Minibinder design review: a Marinobacterium hemerythrin domain-containing protein

The target is a hemerythrin domain-containing protein from Marinobacterium, possibly just one domain of it.

Target sequence: MKRVPQLRDLSDDHHQGLVLARKAKMAALGQKEPCGPEIWAEVEAVFRRELEPHFEIEESFIAEPLRAAGESQLAQRLCDEHEALRQYLMPGHPRTLDDLRLFGELLQQHIRFEERELFQVAQHKLTSEELGAVAQACHDRDRET

Starting binder: MSEIGALIYYFRRNAAGFRDRREAERAYKQIWHAFLESDGEDDEEELNELFELRDDLLERFDQ

A model of the two together, with the target as the first chain:
């Protein structure tokens, strides 16, 4: 099914998310550079710069309308998985190779959930005005960067 | 060969014909969206090939 134009900016964000997830998994297995502290620094930088603003748009402009449309389980899964990803980056959370691998696996699975399940339902259940608000939030975000 | 595999194959075969980075990136993005719209389960081999394709694009046009 084709992605509606209003969600394409979010799908474009997912490319960089999957690149990061792959880097994390490969670095954790010792198969690619960068290794150790450098990869965690990259994860933190990309997450703060790109993923957190992406998550906030989805939570405000997709999860809330989906709850109102009766899709509370999808909205809850979206928010739960965002929170699980955020917890890997909290101060004091371990920075082990096992945590790096698990972060990468969760990020990859989460992005595929968004593309295969969440966005499929959202493009049918959200109104044109609600989808337009998603697109506007993405444009507003891109102008600030 | 899957549909995504066929697109990657044609991209690689026609890569010498791209005039600039923008044209190549546009073609790559079409493959990316076709991948996202696919109905099959995730295929790690196809993901690897897709990311290798992007890396090759960066090497070719971003030297």
């Amino acid at each position: 099914m084709k992605r509606v134009p209003q969600l394409r900016d979010l799908s474009d964000d997912h490319h960089q998310g999957l690149v990061l997830a792959r880097k994390a998994k490969m670095a954790a297995l010792g198969q690619k550079e960068p290794c150790g502290p450098e990869i965690w620094a990259e994860v933190e930088a990309v997450f703060r710069r790109e993923l957190e603003p992406h998550f906030e748009i989805e939570e405000s402009f997709i999860a809330e309308p989906l709850r109102a449309a009766g899709e509370s389980q999808l909205a809850q899964r979206l928010c739960d998985e965002h929170e699980a990803l955020r917890q890997y980056l909290m101060p004091g959370h371990p920075r082990t190779l096992d945590d790096l691998r698990l972060f990468g696996e969760l990020l990859q699975q989460h992005i595929r959930f968004e593309e295969r399940e969440l966005f499929q339902v959202a493009q049918h259940k959200l109104t044109s005005e609600e989808l337009g608000a998603v697109a506007q939030a993405c444009h507003d975000r891109d102008r600030e960067t | 060969m899957s549909e995504i595999g066929a697109l990657i194959y044609y991209f690689r075969r026609n890569a010498a014909g791209f005039r600039d980075r923008r044209e190549a990136e546009r073609a790559y993005k079409q493959i990316w969206h076709a991948f996202l719209e696919s109905d099959g389960e995730d295929d790690e081999e196809e993901l690897n090939e897709l990311f290798e394709l992007r890396d090759d694009l960066l090497e070719r046009f971003d030297q």

All structures and binding outcomes here are computed, and none has been checked by experiment.

Under F35L, predicted affinity for the target goes down. In the starting design, which is the first baseline, Phe35 on binder helix 2 rests against the target's Arg112. With leucine, the complex cannot be modelled with confidence. A flat ring may suit the arginine side chain better than a smaller, branched group does. Phe35 stays.

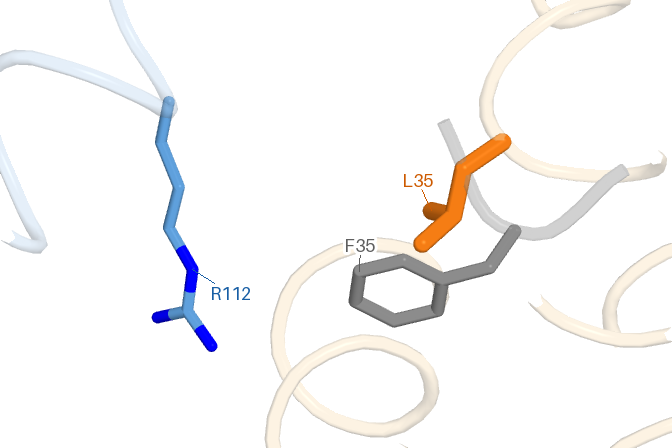
F35L beside target Arg112, with the old side chain in gray, the new one in orange and target residues in blue. Throughout, dashed lines are the polar contacts of just the one model drawn; the description keeps to bonds found in a majority of the models.

The F51V variant is predicted to bind more weakly than the baseline. Phe51, on binder helix 3, covers the target's Leu18, Val19 and Arg22, and the variant has no reliable placement. Valine is probably too short to span this largely nonpolar patch, so Phe51 is kept.

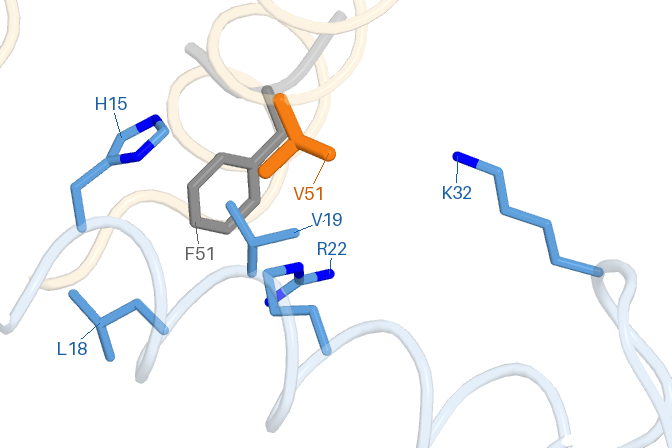
F51V with target His15, Leu18, Val19 and Arg22.

Next come E25D and W32F on helix 2, and the predicted call is enhanced binding. Binder position 25 makes no lasting contact with either side chain. Phe32 keeps the tryptophan's contacts with target His15 and Leu18 and adds His14, while the binder's His33 settles against target Arg8, Ser11 and Asp12. The smaller ring may let the helix sit closer, though neither mutation is tested alone. Both enter the baseline.

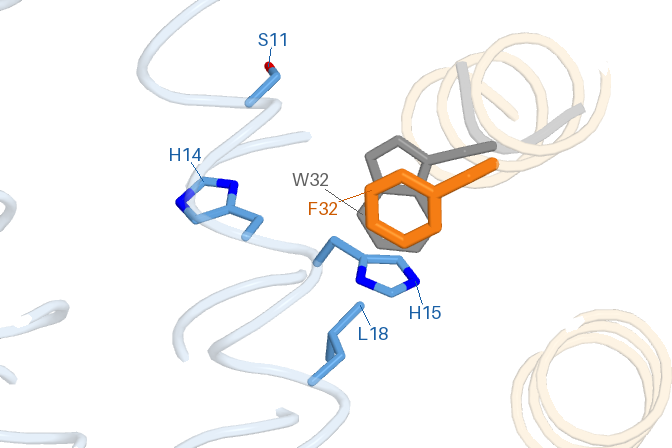
W32F among target Ser11, His14, His15 and Leu18.

With K29R, E41P, D42L and N48A together, predicted affinity rises. Arg29 lies against target His15, as the lysine does. In the binder's loop, positions 41 and 42 have no stable contacts in the baseline, but Pro41 now grazes target Arg112 and Leu42 leans on Gln108 and Arg112. Ala48 trades a hydrogen bond to target Arg22 for a faint touch.

Elsewhere, the backbone of binder Ser38 and Gly40 gains hydrogen bonds to Arg112, Phe51 reaches target His15, and His33 leaves target Arg8. A better-seated loop is a plausible explanation, but the credit belongs to the whole set, which is carried forward.

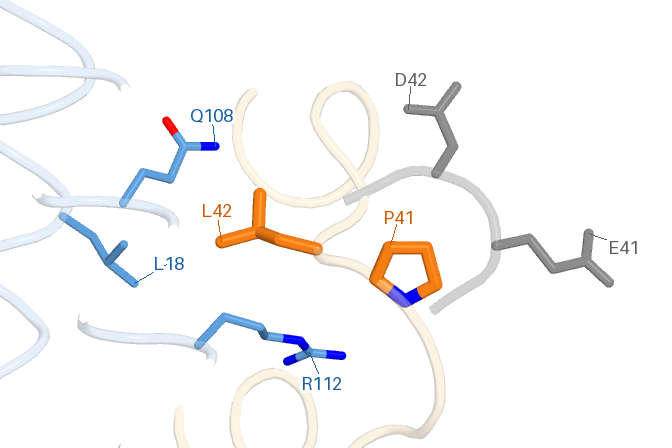
D42L and E41P near target Leu18, Gln108 and Arg112, with the old binder laid onto the new pose.

The variant combining H33D and A48I is predicted to bind far more weakly than the baseline. Binder His33 sits against target Ser11 and hydrogen-bonds to Asp12, while Ala48 only brushes Arg22. No dependable pose emerges for the variant. Aspartate would face another negative charge, and isoleucine could crowd Arg22, so either may be responsible. Neither is kept.

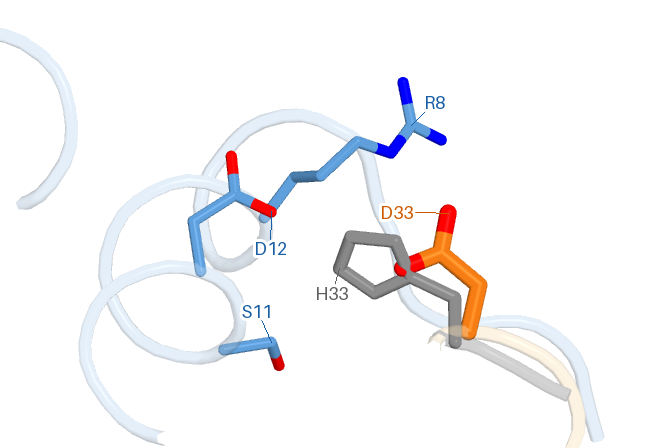
H33D near target Arg8, Ser11 and Asp12, with the variant laid onto the earlier pose.

For A6R with Q30E, the prediction is improved binding. Position 6, on binder helix 1, stays clear of the target. On helix 2, Gln30 has no steady partner, whereas Glu30 forms a salt bridge with target Arg8, and binder His33 now packs against and hydrogen-bonds to that same arginine. The charge pair is the likelier cause, and both mutations join the baseline.

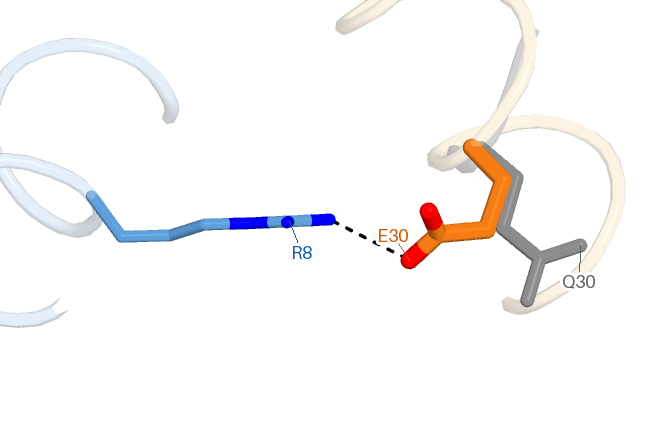
Q30E facing target Arg8.

Under H33Q and L36T, modelled affinity falls sharply. Binder His33 engages target Arg8, Ser11 and Asp12, but Gln33 instead hydrogen-bonds to the backbone of Met1. Thr36 retains the leucine's contact with target Glu115 and its backbone bond to Arg112, yet loses Ser11. The binder's Glu30 also loses its salt bridge, and Arg29 shifts from target His15 to Asp12. Helix 2 appears less well anchored, and the pair is dropped.

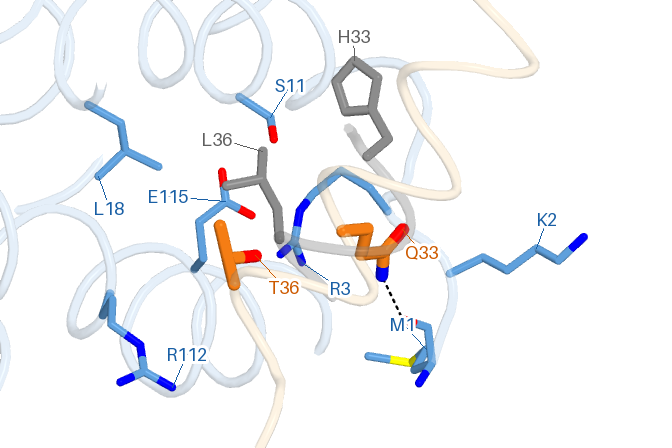
L36T and H33Q with target Met1, Lys2, Arg3, Ser11, Arg112 and Glu115.

A variant carrying Y28R, L42V, E44N and A48G has much weaker predicted binding than the baseline. Binder Tyr28 packs against and hydrogen-bonds to target His15, Leu42 meets Gln108, Glu44 pairs with Lys25 and bonds to Gln108, and Ala48 skims Arg22. The variant's placement is too uncertain to give new contacts. It removes a ring and a matched charge and puts flexible glycine into helix 3, any of which could hurt. The baseline stands.

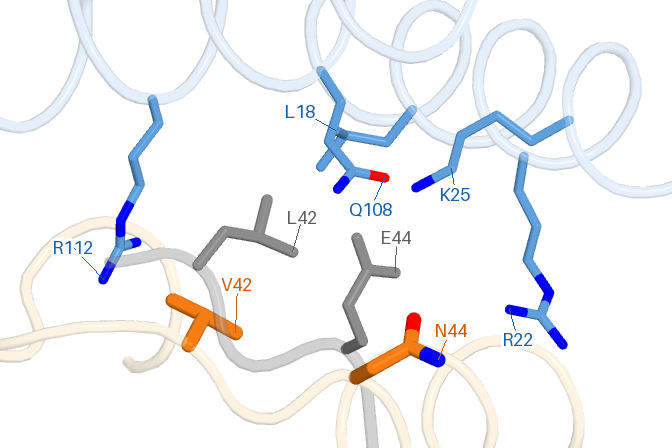
E44N and L42V near target Arg22, Lys25, Gln108 and Arg112, with the variant laid onto the earlier pose.

Turning to the loop mutations S38R and D43E, the predicted call is reduced binding. Arg38 preserves backbone bonds to target Arg112 and Arg116 but lacks the serine's side-chain bond to Arg112. Position 43 has no regular contact either way. Binder Leu42 gains target Leu18, while Phe35, Leu36 and Glu44 each lose an interaction. Added positive charge beside the target's arginines may be unfavorable, and neither mutation is retained.

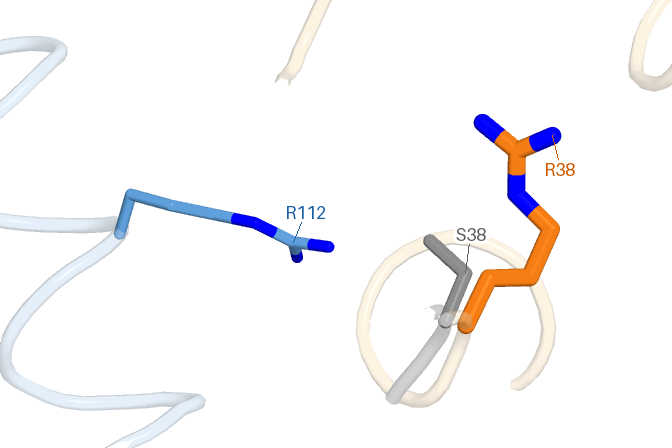
S38R beside target Arg112.

With E37D and D39F, predicted affinity drops steeply. Glu37, at the end of binder helix 2, lies against target Lys2 and hydrogen-bonds to the backbone of Arg3 and, through its own backbone, to Arg116. Binder Asp39 has a salt bridge to Arg116 and a backbone bond to Arg112. The variant yields no trustworthy pose. Aspartate may fall short of Arg3, and phenylalanine cannot replace a charge pair. Both are discarded.

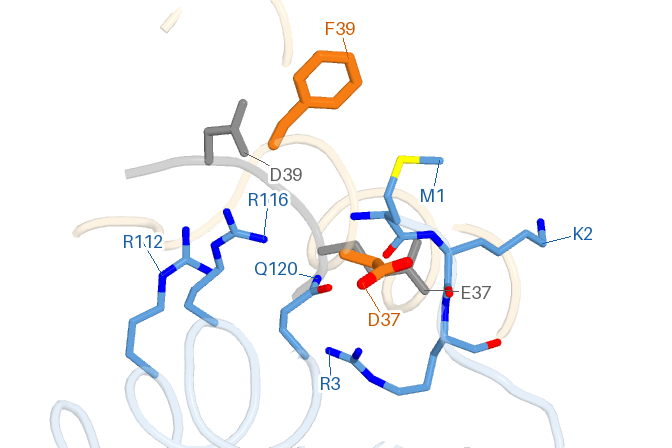
E37D and D39F near target Lys2, Arg3, Arg112 and Arg116, with the variant laid onto the earlier pose.

The R54K variant is predicted to bind more strongly than the baseline. Arg54, on binder helix 3, presses against target His15, which lysine hardly reaches. Binder Arg29 also leaves His15 and forms a salt bridge with target Asp12, though this brings it near the like-charged Arg8. His33 loses its hydrogen bond to Arg8, and Phe35 its backbone bond to Arg112. Less crowding around His15 may help, but these mixed changes do not clearly explain the gain. Lys54 enters the baseline.

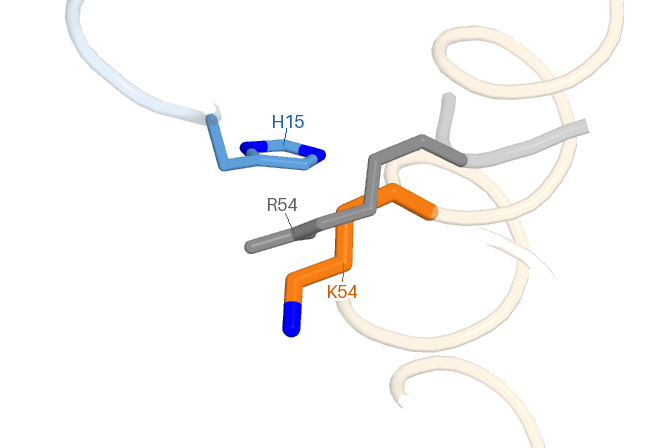
R54K near target His15.

For Y10A with E59A, the prediction is essentially unchanged binding. These positions, on binder helices 1 and 3, have no persistent target contact before or after, which fits the neutral result. The baseline stays as it is.

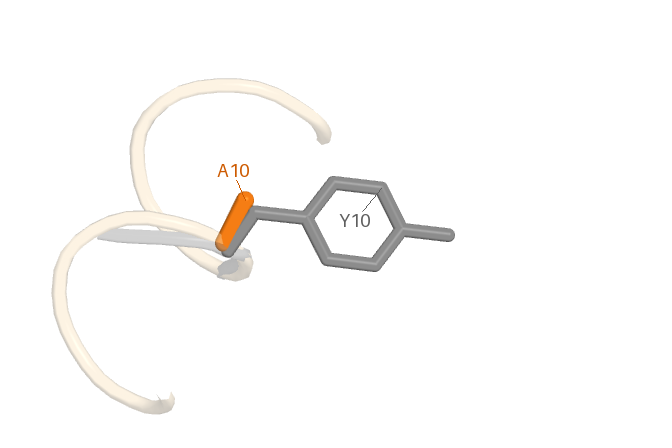
Y10A, with no target residue close enough to be drawn.

Under L42D, which restores the starting residue, predicted affinity declines. Leu42 rests on target Gln108, while Asp42 hydrogen-bonds to it and forms a salt bridge with Arg112. Binder Phe35 gains contact with Arg112 too, but Ser38 and Gly40 lose their backbone bonds to it, and Glu44 loses Gln108. The new salt bridge seems to come at the expense of the loop's wider grip. This single mutation supports keeping Leu42.

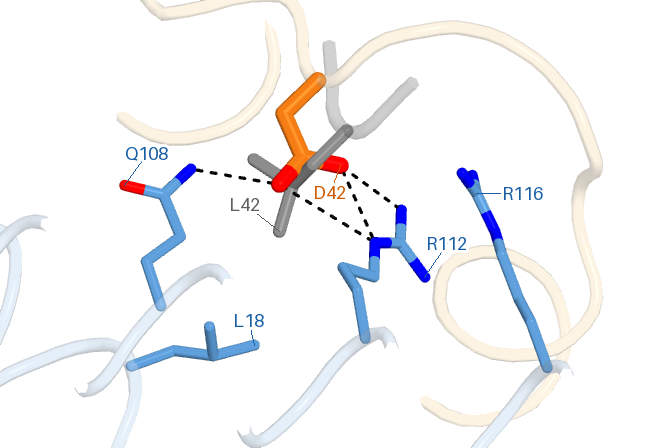
L42D with target Leu18, Gln108, Arg112 and Arg116.

The Y9A and G40D variant has far weaker predicted binding than the baseline. Binder position 9 has no steady target contact with either residue. Asp40 keeps the glycine's backbone bond to target Arg112 and adds one to Arg116, as does the backbone of binder Asp39, while Leu47 comes off target Leu18. The contacts hardly account for so large a loss. The loop may need glycine's flexibility, or Tyr9 may support the binder's fold. Both mutations are set aside.

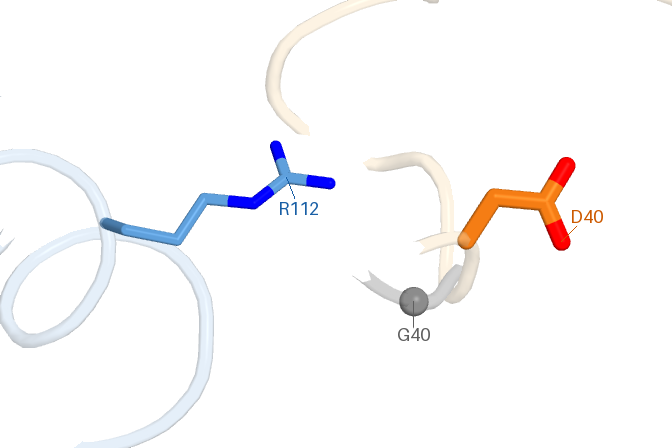
G40D beside target Arg112.

Taking R29W, F32Y, H33E and D39Q together, the predicted call is greatly reduced binding. In the baseline, binder Arg29 and His33 both engage target Asp12, Phe32 fits against His14, His15 and Leu18, and Asp39 pairs with Arg116. The variant cannot be placed reliably. It removes charge pairs, sets an acid near Asp12 and adds a hydroxyl to a closely packed ring, so the cause cannot be singled out. None is kept.

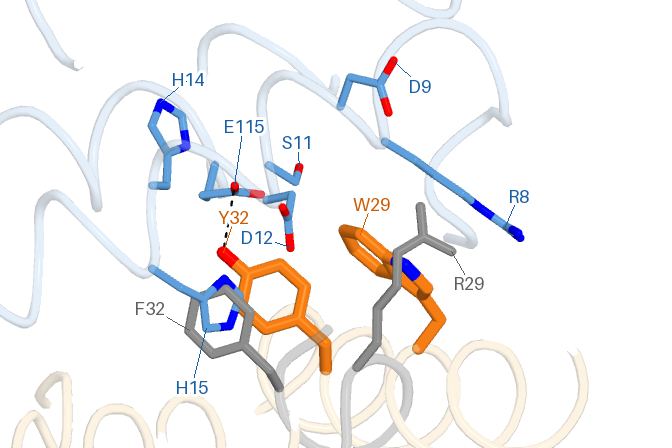
F32Y and R29W near target Arg8, Asp12, His14 and His15, with the variant laid onto the earlier pose.

With E23Q and G40D, modelled affinity falls a long way. Binder position 23 has no stable contact before or after. The backbone at position 40 switches from target Arg112 to Arg116, and binder Leu36 and Ser38 lose their backbone bonds to Arg112. G40D has now accompanied a large loss with two different partners away from the interface, which points to it without isolating it. The baseline is unchanged.

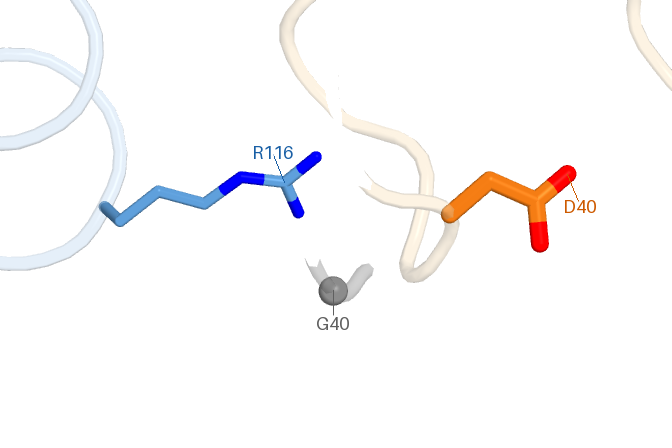
G40D beside target Arg116, with the old binder laid onto the new pose.

The variant with E37R and L42A is predicted to bind much more weakly than the baseline. Arg37 still touches target Lys2 but loses the glutamate's bond to the Arg3 backbone, and Ala42 no longer reaches Gln108. Binder Leu36 and Ser38 lose backbone bonds to target Arg112, although Phe35 gains one. Positive charge probably suits the target's basic N-terminus poorly, and the shortened side chain at 42 may add to the loss. Neither is adopted.

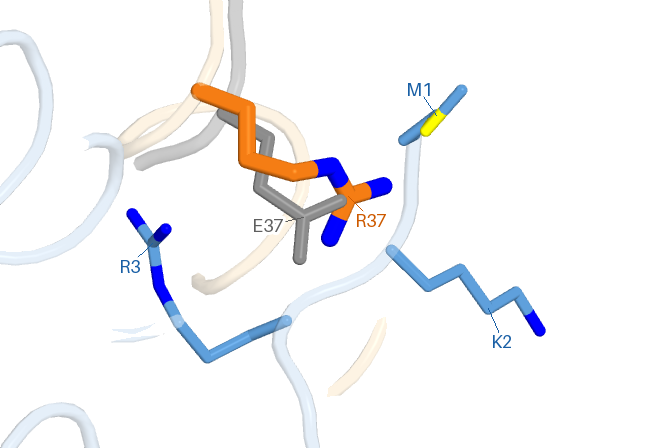
E37R near target Met1, Lys2 and Arg3.

For F32W, H33S, L36F and E44R, the prediction is a severe loss of binding. Binder Phe32, His33 and Leu36 line the target surface from Ser11 to Leu18, with Leu36 also reaching Glu115, and Glu44 pairs with target Arg22 and Lys25. No credible pose is found for the variant. Bulkier side chains may crowd the fit, serine may leave a gap, and arginine would face positive charges. The set is dropped.

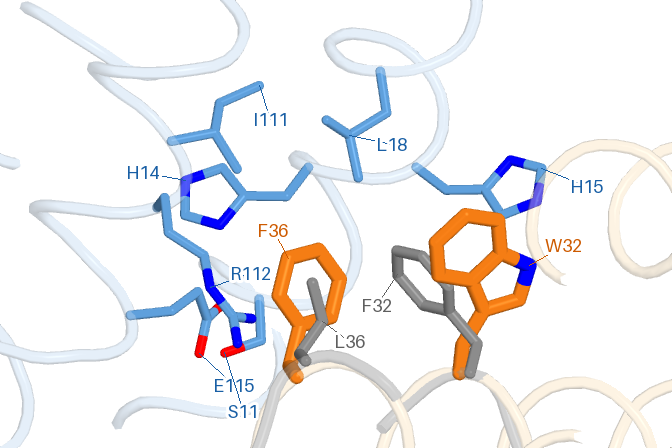
L36F and F32W near target Ser11, His14, His15, Leu18 and Glu115, with the variant laid onto the earlier pose.

Under E30T, predicted affinity goes down. Binder Glu30 forms a salt bridge with target Arg8, whereas Thr30 finds no lasting partner, and His33 also loses its contact with Arg8. Although binder Arg29 no longer sits near that like charge, the result suggests the salt bridge matters more. Glu30 stays.

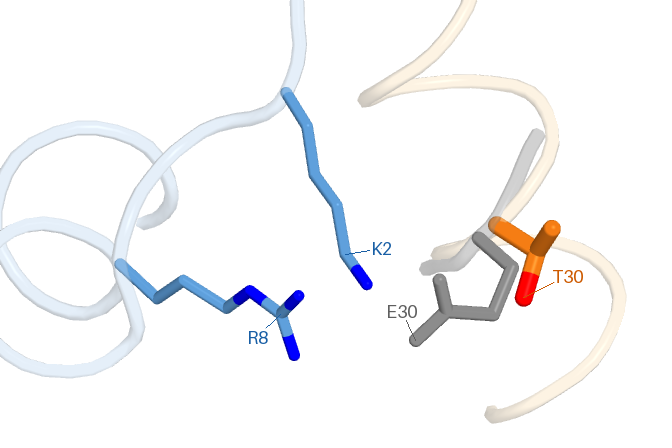
E30T near target Lys2 and Arg8.

The best design overall is the baseline reached with R54K, carrying A6R, E25D, K29R, Q30E, W32F, E41P, D42L, N48A and R54K. It has a confidently modelled interface and far better predicted binding than the starting design.

Final binder: MSEIGRLIYYFRRNAAGFRDRREADRAYREIFHAFLESDGPLDEEELAELFELKDDLLERFDQ

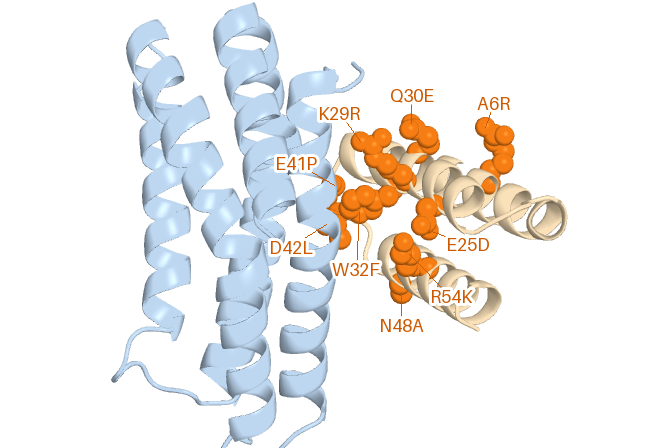
The final complex, with the target in pale blue, the binder in pale orange and side chains that differ from the start as orange spheres.

The predictions favor a binder that covers the target's His14, His15, Leu18 and Val19 with aromatic rings, here Tyr28, Phe32 and Phe51, supported by Leu47. Leu36 bridges target Ser11 and Glu115, and His33 sits against Arg8, Ser11 and Asp12. Every variant replacing His33 fares much worse, though always alongside other mutations. Single mutations favor phenylalanine over valine at binder position 51, lysine over arginine at 54, and phenylalanine over leucine at 35, although Phe35 has no steady contact in the final model.

Around this center, the predictions favor matched charges: binder Glu30 for target Arg8, Arg29 for Asp12, Asp39 for Arg116, and Glu44 for Arg22 and Lys25, with Glu37 reaching the Arg3 backbone. Only Glu30 is tested alone. Target Arg112 appears best held by backbone hydrogen bonds from binder Leu36, Ser38 and Gly40, with leucine at 42 preferred even to an aspartate that forms a salt bridge. The changes to avoid, with less certainty where mutations come in groups, are acids at binder positions 33 and 40, arginine at 37, 38 or 44, and smaller side chains at 35, 42 and 51.